The target was the EscF/YscF/HrpA family type III secretion system needle major subunit from Aeromonas.

Target sequence: MDNVKALLNTSVADAKSSLECLLMSNPQQALDDAQLAVDFINQYGQAINQKSRMAMLATIVSKARKRLVK

Starting antibody Fv, with its heavy chain (HC) and light chain (LC) each numbered sequentially: VH: QVQLVQSGAEVKKPGASVKVSCKASGYTFTDFAMHWVRQAPGQGLEWMGRINPEDGNTKYAPRLQDRVTMTRDTSTSTVYMELSSLRSEDTAVYYCARPLLNKYGAYWGQGTTVTVSS VL: DVVMTQSPLSLPVTLGQPASISCKSSQSLVDILDVNRLHWFQQRPGQSPRRLIYKASNRDSGVPDRFSGSGSGTDFTLKISRVEAEDVGVYYCMQNIQQPYTFGQGTRLEIK

Predicted starting complex, target first:
């Protein structure tokens, strides 16, 4: 939970950097964290810099899915 | 184990207000939004709104927006839903729910029956 | 508001036979992640609702594998492969693509 809250509460650039790092070491966790962040944004109905943050999260999910394909 | 325990049944007259409580346990209270859903007798489910317990931010269903207020007390891990200017159509079972729609699971309180009768 | 329409509203089923419930939304429930924001709940008589399926096809923990969800976009289906007595209750679909969240009318499943 703390990692996901940081994805919502830090700058989009910092959240992106954190998730890009996680993609390299644990793409399943990057996918899970990005999806949970979107779930939080949806249940609250707003987020700081929401448009950019949602676009960044979607990119991370796409990259994570690509890494996890067998 | 996650538990949501609601306050007891209420009987109210039209024009009064009701305040239902929902005490959360078994998880970090401020990590998840708390939602309220009601169900009139023999009817379906109606979403009333939600509260972010970390900052108290709320969003209400437009049909109820001018009559519903949601608050929380982080020291007791409790959310409250208050509905004012009660009408007979507000007779329902009121549920609190933690519906984070991912692998963390969804949990519902036991329900609180509110009866509005003259 | 997103309108959710279920069919049938009443579903009598013989024990051991399959059951199928349709849910249609007034707009696409696909989010920016290509995830269908459609969820299924069960309410047994006298009980609180319980989540069965989240994000169209993911079975919740403890939900028997005879329950499955499918569909995308605006058309979704909940299936029970072999109905048991404990499955009696009302089934609701719900969307959380946008607030206010909305439910279907409910489908009452009964043993005939």
């Amino acid at each position: 939970m703390d990692n996901v809250k940081a994805l919502l509460n830090t700058s989009v650039a910092d959240a992106k950097s954190s998730l890009e790092c996680l993609l390299m070491s644990n793409p399943q966790q990057a996918l899970d964290d990005a999806q949970l962040a979107v779930d939080f944004i949806n249940q609250y109905g707003q987020a700081i810099n929401q448009k950019s943050r949602m676009a960044m999260l979607a990119t991370i999910v796409s990259k994570a899915r690509k890494r996890l394909v067998k | 184990q996650v538990q949501l325990v609601q306050s007891g049944a209420e009987v109210k007259k039209p024009g009064a207000s009701v305040k239902v409580s929902c005490k959360a346990s078994g998880y970090t209270f401020t990590d998840f939004a708390m939602h309220w859903v009601r169900q009139a007798p023999g009817q379906g489910l109606e979403w009333m709104g939600r509260i972010n317990p970390e900052d108290g931010n709320t969003k209400y269903a437009p049909r109820l927006q001018d009559r519903v207020t949601m608050t929380r007390d982080t020291s007791t891990s409790t959310v409250y839903m208050e509905l004012s200017s009660l009408r007979s159509e507000d007779t329902a079972v009121y549920y609190c729910a933690r519906p984070l729609l991912n692998k963390y699971g969804a949990y519902w309180g036991q329900g609180t029956t509110v009866t509005v009768s003259s | 508001d997103v309108v959710m329409t279920q069919s049938p509203l009443s579903l009598p089923v013989t024990l051991g036979q399959p059951a199928s419930i349709s849910c249609k939304s007034s707009q696409s429930l696909v989010d920016i992640l290509d995830v269908n924001r459609l969820h299924w709940f069960q309410q047994r008589p006298g009980q609180s609702p319980r989540r069965l399926i989240y994000k169209a096809s993911n079975r919740d923990s403890g939900v028997p594998d005879r329950f499955s969800g499918s569909g995308s976009g605006t058309d979704f289906t909940l299936k029970i492969s072999r109905v048991e007595a404990e499955d009696v209750g009302v089934y609701y679909c719900m969307q959380n693509i946008q607030q206010p969240y909305t439910f279907g009318q409910g489908t009452r499943l009964e043993i005939k």

None of these antibodies was made or assayed, so every structure and outcome is a computed prediction.

## Step 1: HC Pro99Ser

HC Pro99Ser, in CDR-H3, was predicted to destabilize the complex relative to the starting design, which remained the running best. The proline had only grazed target Gln43, and the serine variant could not be placed reliably on the target. The contacts therefore did not explain the loss, although an effect on the shape of the loop was possible.

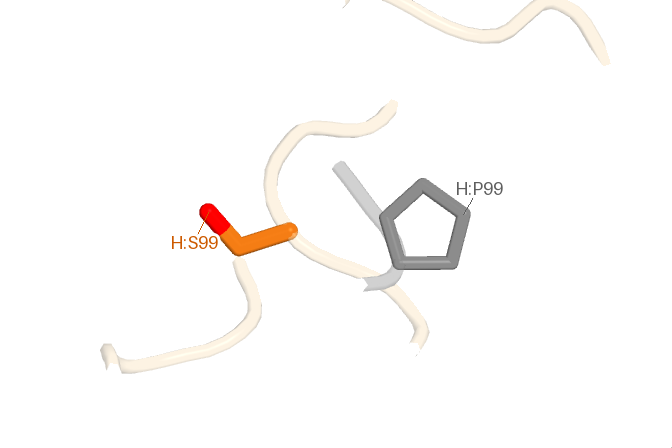
HC Pro99Ser, with the old side chain in gray and the new in orange; target residues, blue in other close-ups, were too distant to draw. Only one of the repeated predictions is pictured each time, with dashes for its possible hydrogen bonds; a bond that most other predictions lack is treated as absent in the text.

## Step 2: HC Asp31Tyr/Asn52Phe

The double mutation HC Asp31Tyr/Asn52Phe left predicted stability about the same and was not kept. In CDR-H1, Asp31 had formed a salt bridge with target Lys5, whereas tyrosine packed against target Met1 and Lys5. In CDR-H2, Phe52 retained the asparagine's packing on target Tyr44 and also reached Gln43. New contacts elsewhere included a hydrogen bond from HC Asp55 to target Tyr44. These gains may simply have balanced the lost charge pair.

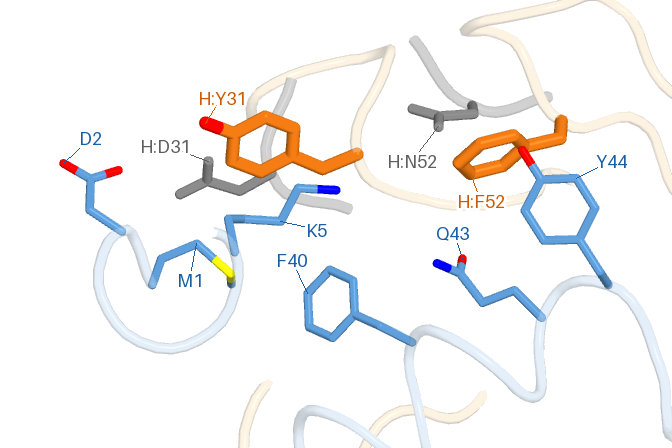
HC Asp31Tyr/Asn52Phe with target Met1, Lys5, Phe40, Gln43 and Tyr44.

## Step 3: HC Asn102Gly

HC Asn102Gly, in CDR-H3, was predicted to neither stabilize nor destabilize the complex, so the running best stood. The asparagine had packed against target Leu36 and Asp39 and hydrogen-bonded to the latter. Glycine, lacking a side chain, only brushed Asp39. However, neighboring HC Leu101 now lay against target Asp39, Phe40 and Gln43, which may have compensated.

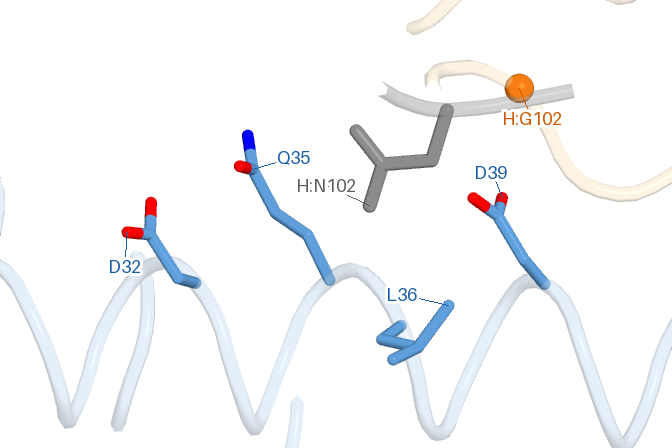
HC Asn102Gly beside target Asp32, Gln35, Leu36 and Asp39.

## Step 4: HC Asn102Gly/LC Asp34Gly

Combining HC Asn102Gly with LC Asp34Gly made no appreciable difference to predicted stability, and neither was carried forward. This time HC Gly102 hydrogen-bonded to target Asp39 through its backbone, while HC Leu101 gained the same packing as before. In CDR-L1, glycine gave up the aspartate's marginal contact with target Arg65. Despite their opposite charges, those two residues had apparently contributed little as a pair.

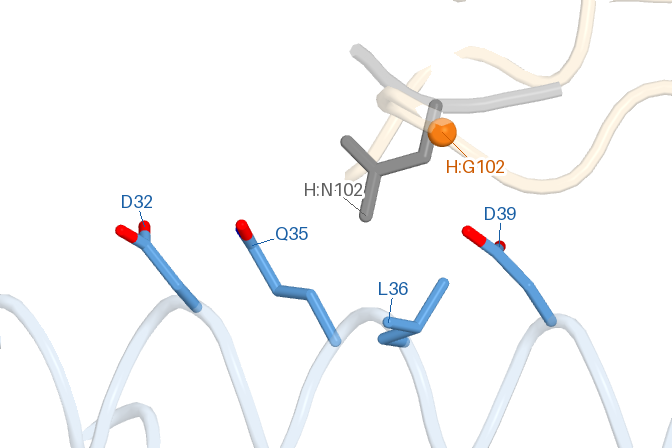
The HC Asn102Gly mutation with target Asp32, Gln35, Leu36 and Asp39.

## Step 5: LC Tyr101Asp

LC Tyr101Asp, in CDR-L3, was predicted to be roughly neutral and was set aside. The tyrosine had hydrogen-bonded to the backbone of target Asn42, while the shorter aspartate found no lasting partner on the target. That bond seemed dispensable, as can happen when water satisfies a polar group about as well as another protein does.

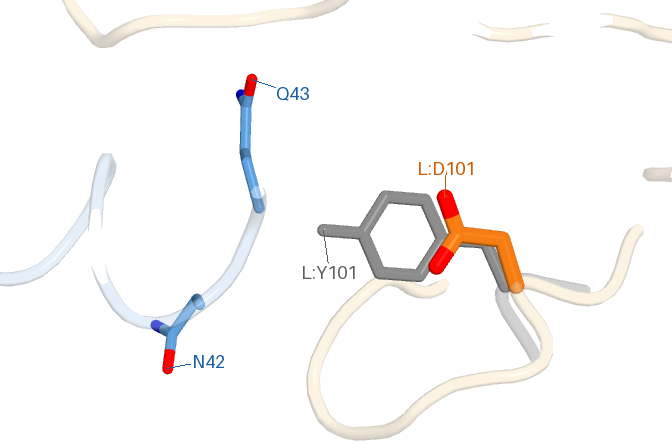
LC Tyr101Asp near target Asn42 and Gln43.

## Step 6: HC Asn52Phe

On its own, HC Asn52Phe left the modelled complex about as stable as the running best and was not retained. The ring extended the packing from target Tyr44 to Phe40 and Gln43. HC His35 and Asp55 gained hydrogen bonds to target Gln43 and Tyr44, respectively, but HC Ala33 lost its packing on Gln43. A broader set of contacts thus brought no net advantage.

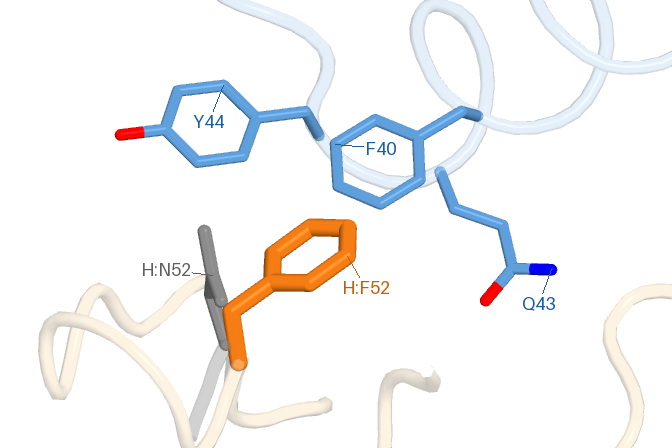
HC Asn52Phe with target Phe40, Gln43 and Tyr44.

## Step 7: HC Glu54Val

Predicted stability was essentially unchanged by HC Glu54Val, in CDR-H2, and glutamate stayed. Its salt bridge with target Lys5 disappeared, and valine made no persistent contact in return. Together with step 2, this suggested that neither salt bridge to Lys5 was individually essential. Charge pairs often yield little because both partners must shed water to meet.

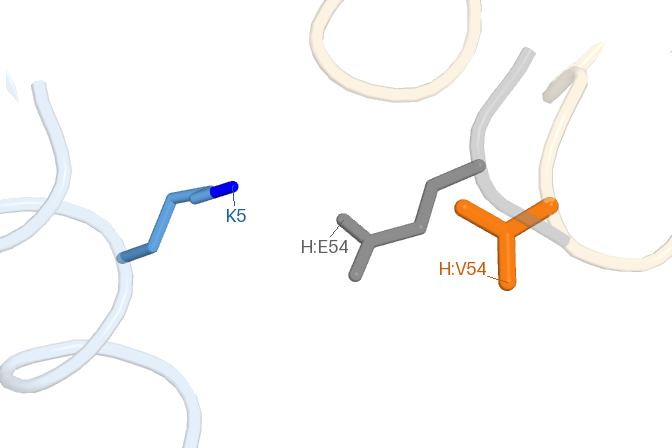
HC Glu54Val and target Lys5.

## Step 8: LC Tyr101Trp

LC Tyr101Trp was predicted to stabilize the complex and became the running best. The tyrosine's hydrogen bond to the backbone of target Asn42 gave way to packing of the indole ring against target Gln43. Elsewhere, HC His35 gained a hydrogen bond to the Gln43 backbone, and LC Asn96 bonded to Asn42 through its backbone and side chain. Since tyrosine and aspartate had fared alike, the benefit plausibly came from the broad, flat surface that tryptophan offered this stretch of target helix.

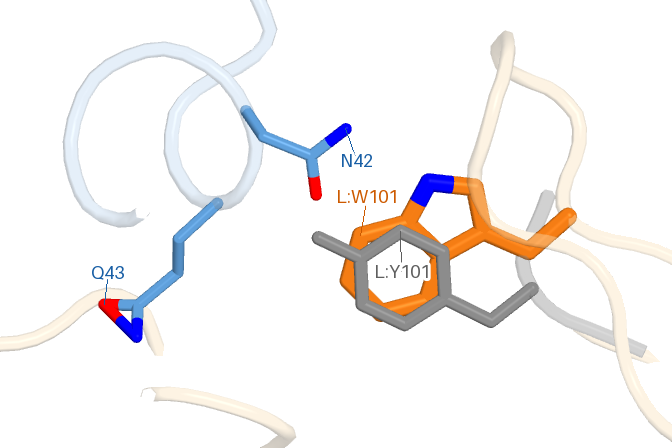
LC Tyr101Trp beside target Asn42 and Gln43.

## Step 9: HC Leu101Ser/LC Trp101Leu

The pair HC Leu101Ser/LC Trp101Leu was predicted to destabilize the complex and was dropped. In CDR-H3, serine lost only a faint contact with target Asp39. In CDR-L3, leucine failed to reproduce the tryptophan's packing on target Gln43, and the hydrogen bonds gained in step 8 vanished too. This fitted a preference for a large ring at LC position 101, though the two mutations' effects could not be separated.

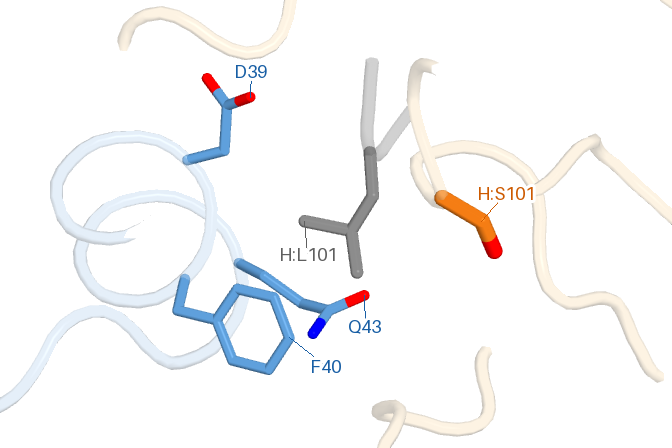
HC Leu101Ser with target Asp39, Phe40 and Gln43.

## Step 10: HC Phe32Ser/LC Gln99Ser

HC Phe32Ser/LC Gln99Ser was predicted to destabilize the complex severely, leaving the running best in place. In CDR-H1, Phe32 had packed against target Met1 and Phe40, whereas serine hydrogen-bonded to target Gln43. In CDR-L3, the other serine lost glutamine's light contacts along target Asn42 to Gly45, and LC Asn96 no longer bonded to Asn42. Uncovering two hydrophobic target residues was a plausible cause, but neither mutation was tried alone.

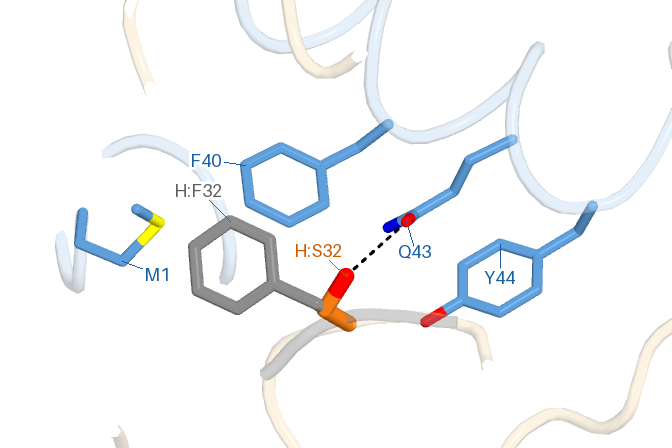
HC Phe32Ser near target Met1, Phe40, Gln43 and Tyr44.

## Step 11: HC Asn52Trp

With HC Asn52Trp, the complex was predicted to become less stable, so asparagine remained. Tryptophan packed on target Phe40 as well as Tyr44, and new hydrogen bonds formed nearby. However, HC Asp31 lost a backbone hydrogen bond to target Tyr44, and HC Ala33 lost both its backbone bond and its packing with target Gln43. Phenylalanine had been tolerated in the starting design, so the larger indole may have pushed CDR-H1 too far out of position.

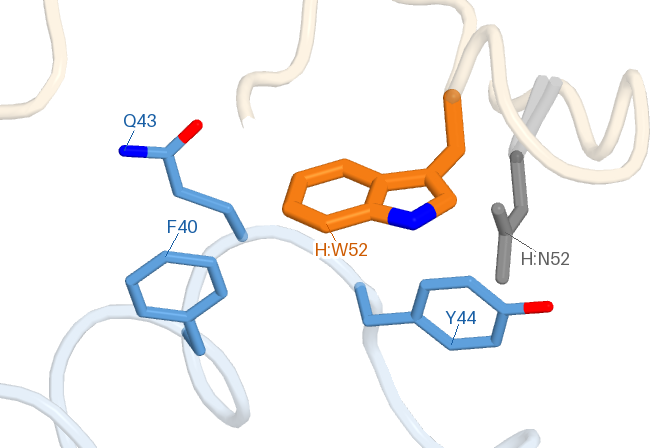
HC Asn52Trp with target Phe40, Gln43 and Tyr44.

## Step 12: HC Ala33Asn

HC Ala33Asn, in CDR-H1, was predicted to destabilize the complex and was discarded. Asparagine kept alanine's backbone hydrogen bond and packing with target Gln43 and added a bond to that residue's backbone, but it lost the packing on target Tyr44. Hydrogen bonds from HC His35 and Asn57 to the target also disappeared, as did LC Ile32 packing on target Ala58. The site probably suited a small methyl group better than a bulkier amide.

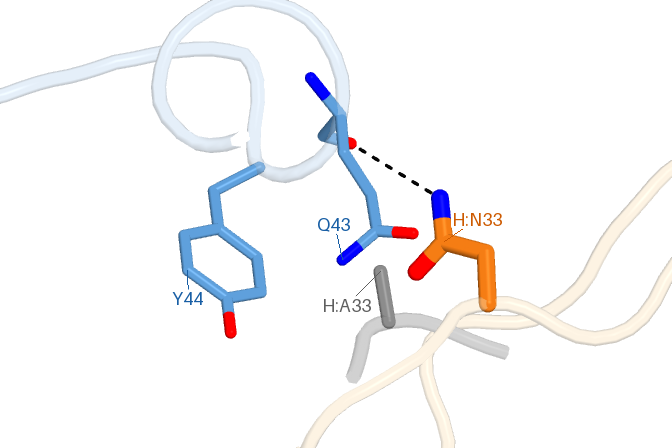
HC Ala33Asn beside target Gln43 and Tyr44.

## Step 13: LC Arg37His

LC Arg37His, in CDR-L1, had no clear effect on predicted stability and was not adopted. Arginine's salt bridge with target Asp39 was exchanged for a hydrogen bond to target Asn42, while LC Asn96 lost its own bonds to Asn42. Other partners of Asp39, such as LC Lys55, may have cushioned the change. The result also cautioned against blaming the Asn96 bonds alone for the losses in steps 9 and 10.

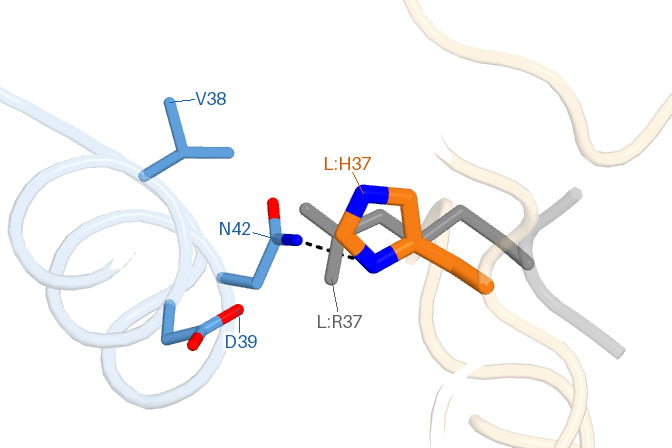
LC Arg37His with target Val38, Asp39 and Asn42.

## Step 14: HC Pro99Leu/LC Ile32Leu

Together, HC Pro99Leu/LC Ile32Leu were predicted to stabilize the complex, and both joined the running best. In CDR-H3, leucine only skimmed target Gln43, as proline had. In CDR-L1, Ile32 had packed against target Met54 and Ala58, while Leu32 here engaged just Met54. LC Asn96 also lost its side-chain bond to target Asn42. These contacts did not account for the gain, which could not be assigned to either mutation.

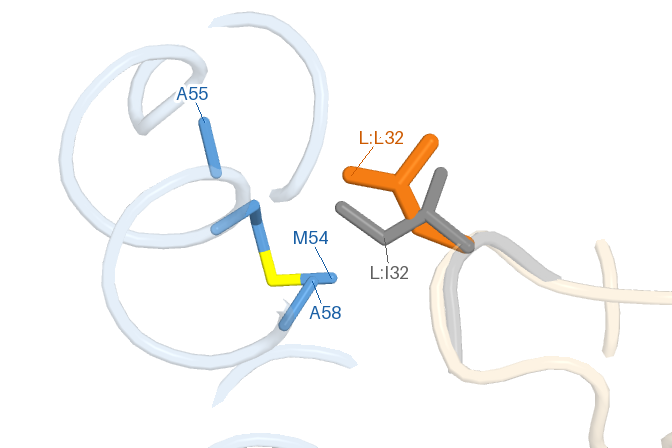
LC Ile32Leu near target Met54, Ala55 and Ala58.

## Step 15: HC Leu100Trp/LC Asp34Glu

HC Leu100Trp/LC Asp34Glu brought a large predicted destabilization and was rejected. In CDR-H3, tryptophan kept leucine's packing on target Asp39, Phe40 and Gln43 and reached Met1, but HC Phe32 lost contact with Phe40. In CDR-L1, glutamate lost the weak contact with target Arg65. Losing that contact had been tolerated in step 4, so crowding by tryptophan seemed the likelier cause, although the pair could not establish this.

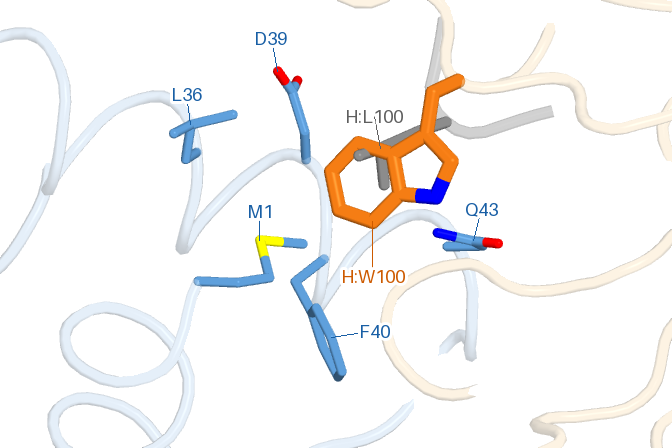
HC Leu100Trp with target Met1, Leu36, Asp39, Phe40 and Gln43.

## Step 16: HC Asn57Asp/LC Leu33Ile

The combination HC Asn57Asp/LC Leu33Ile was predicted to stabilize the complex and was carried forward. In CDR-H2, aspartate stayed in only glancing contact with target Gln46. In CDR-L1, isoleucine preserved leucine's packing on target Gln35, Val38, Ala58 and Val61, along with its backbone hydrogen bond to target Arg65. The unchanged contacts offered no explanation. A closer fit to this largely nonpolar patch, or the added negative charge, might have helped.

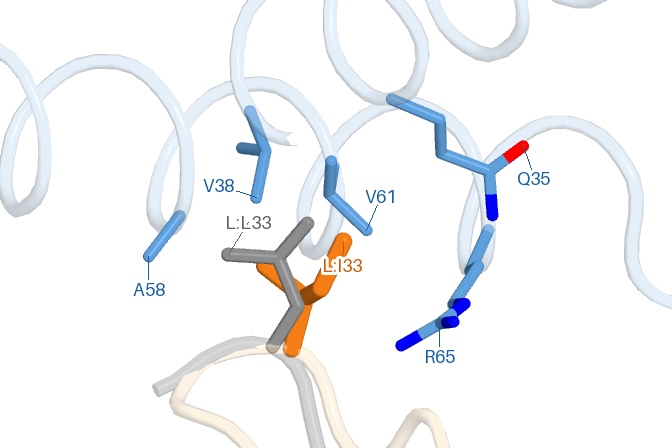
LC Leu33Ile among target Gln35, Val38, Ala58, Val61 and Arg65.

## Step 17: HC Arg50Ser/Asn52Val

HC Arg50Ser/Asn52Val, both in CDR-H2, were predicted to destabilize the complex and were not kept. Arginine had both packed against target Tyr44 and hydrogen-bonded to its backbone, and the short serine did neither. Valine maintained the asparagine's packing on Tyr44. The contacts pointed toward the missing arginine, though a cost from valine could not be excluded.

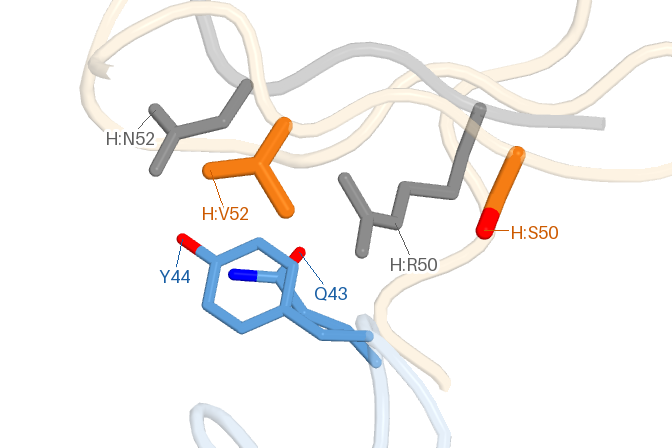
HC Arg50Ser/Asn52Val with target Gln43 and Tyr44.

## The overall best design

The best design came from step 16 and carried HC Pro99Leu/Asn57Asp and LC Ile32Leu/Leu33Ile/Tyr101Trp. It was predicted to form a far more stable complex than the starting design, with moderate confidence in the modelled interface.

Final sequence: VH: QVQLVQSGAEVKKPGASVKVSCKASGYTFTDFAMHWVRQAPGQGLEWMGRINPEDGDTKYAPRLQDRVTMTRDTSTSTVYMELSSLRSEDTAVYYCARLLLNKYGAYWGQGTTVTVSS VL: DVVMTQSPLSLPVTLGQPASISCKSSQSLVDLIDVNRLHWFQQRPGQSPRRLIYKASNRDSGVPDRFSGSGSGTDFTLKISRVEAEDVGVYYCMQNIQQPWTFGQGTRLEIK

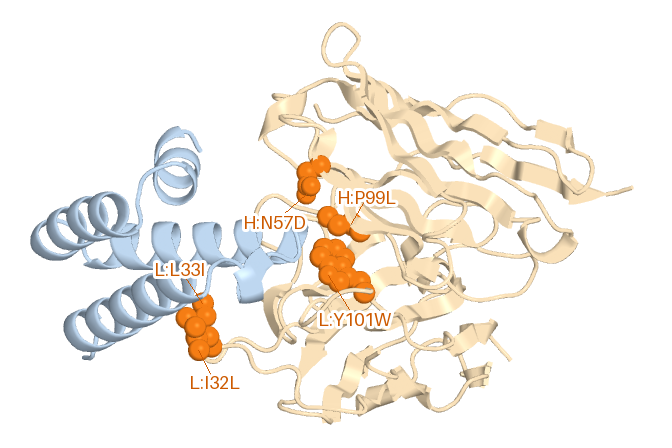
The whole final complex, with the target in pale blue, the antibody in pale orange and the mutated side chains as orange spheres.

## What the predictions favored

The modelled interface centered on the target helix bearing Asp39, Phe40, Gln43 and Tyr44. The clearest preference was for tryptophan at LC position 101, against target Gln43, the only gain traced to a single mutation. The predictions also favored a small alanine at HC position 33. Paired mutations suggested keeping aromatic HC Phe32 against target Met1 and Phe40, medium-sized HC Leu100 against Phe40, and the long HC Arg50 against Tyr44.

Branched hydrophobic side chains at LC positions 32 and 33 covered target Val38, Met54, Ala58 and Val61, with Leu32 also reaching Ala58 in the final model. Target Asp39 was met by positively charged LC Arg37 and Lys55 and polar HC Asn102, although the arginine and asparagine each tolerated a replacement.

The predictions disfavored serine at HC position 99, asparagine at HC position 33 and tryptophan at HC position 52. Less directly, they argued against enlarging HC Leu100 or shrinking HC Phe32, HC Arg50 or LC Trp101. Overall, they favored well-fitted packing over extra bulk or additional hydrogen bonds.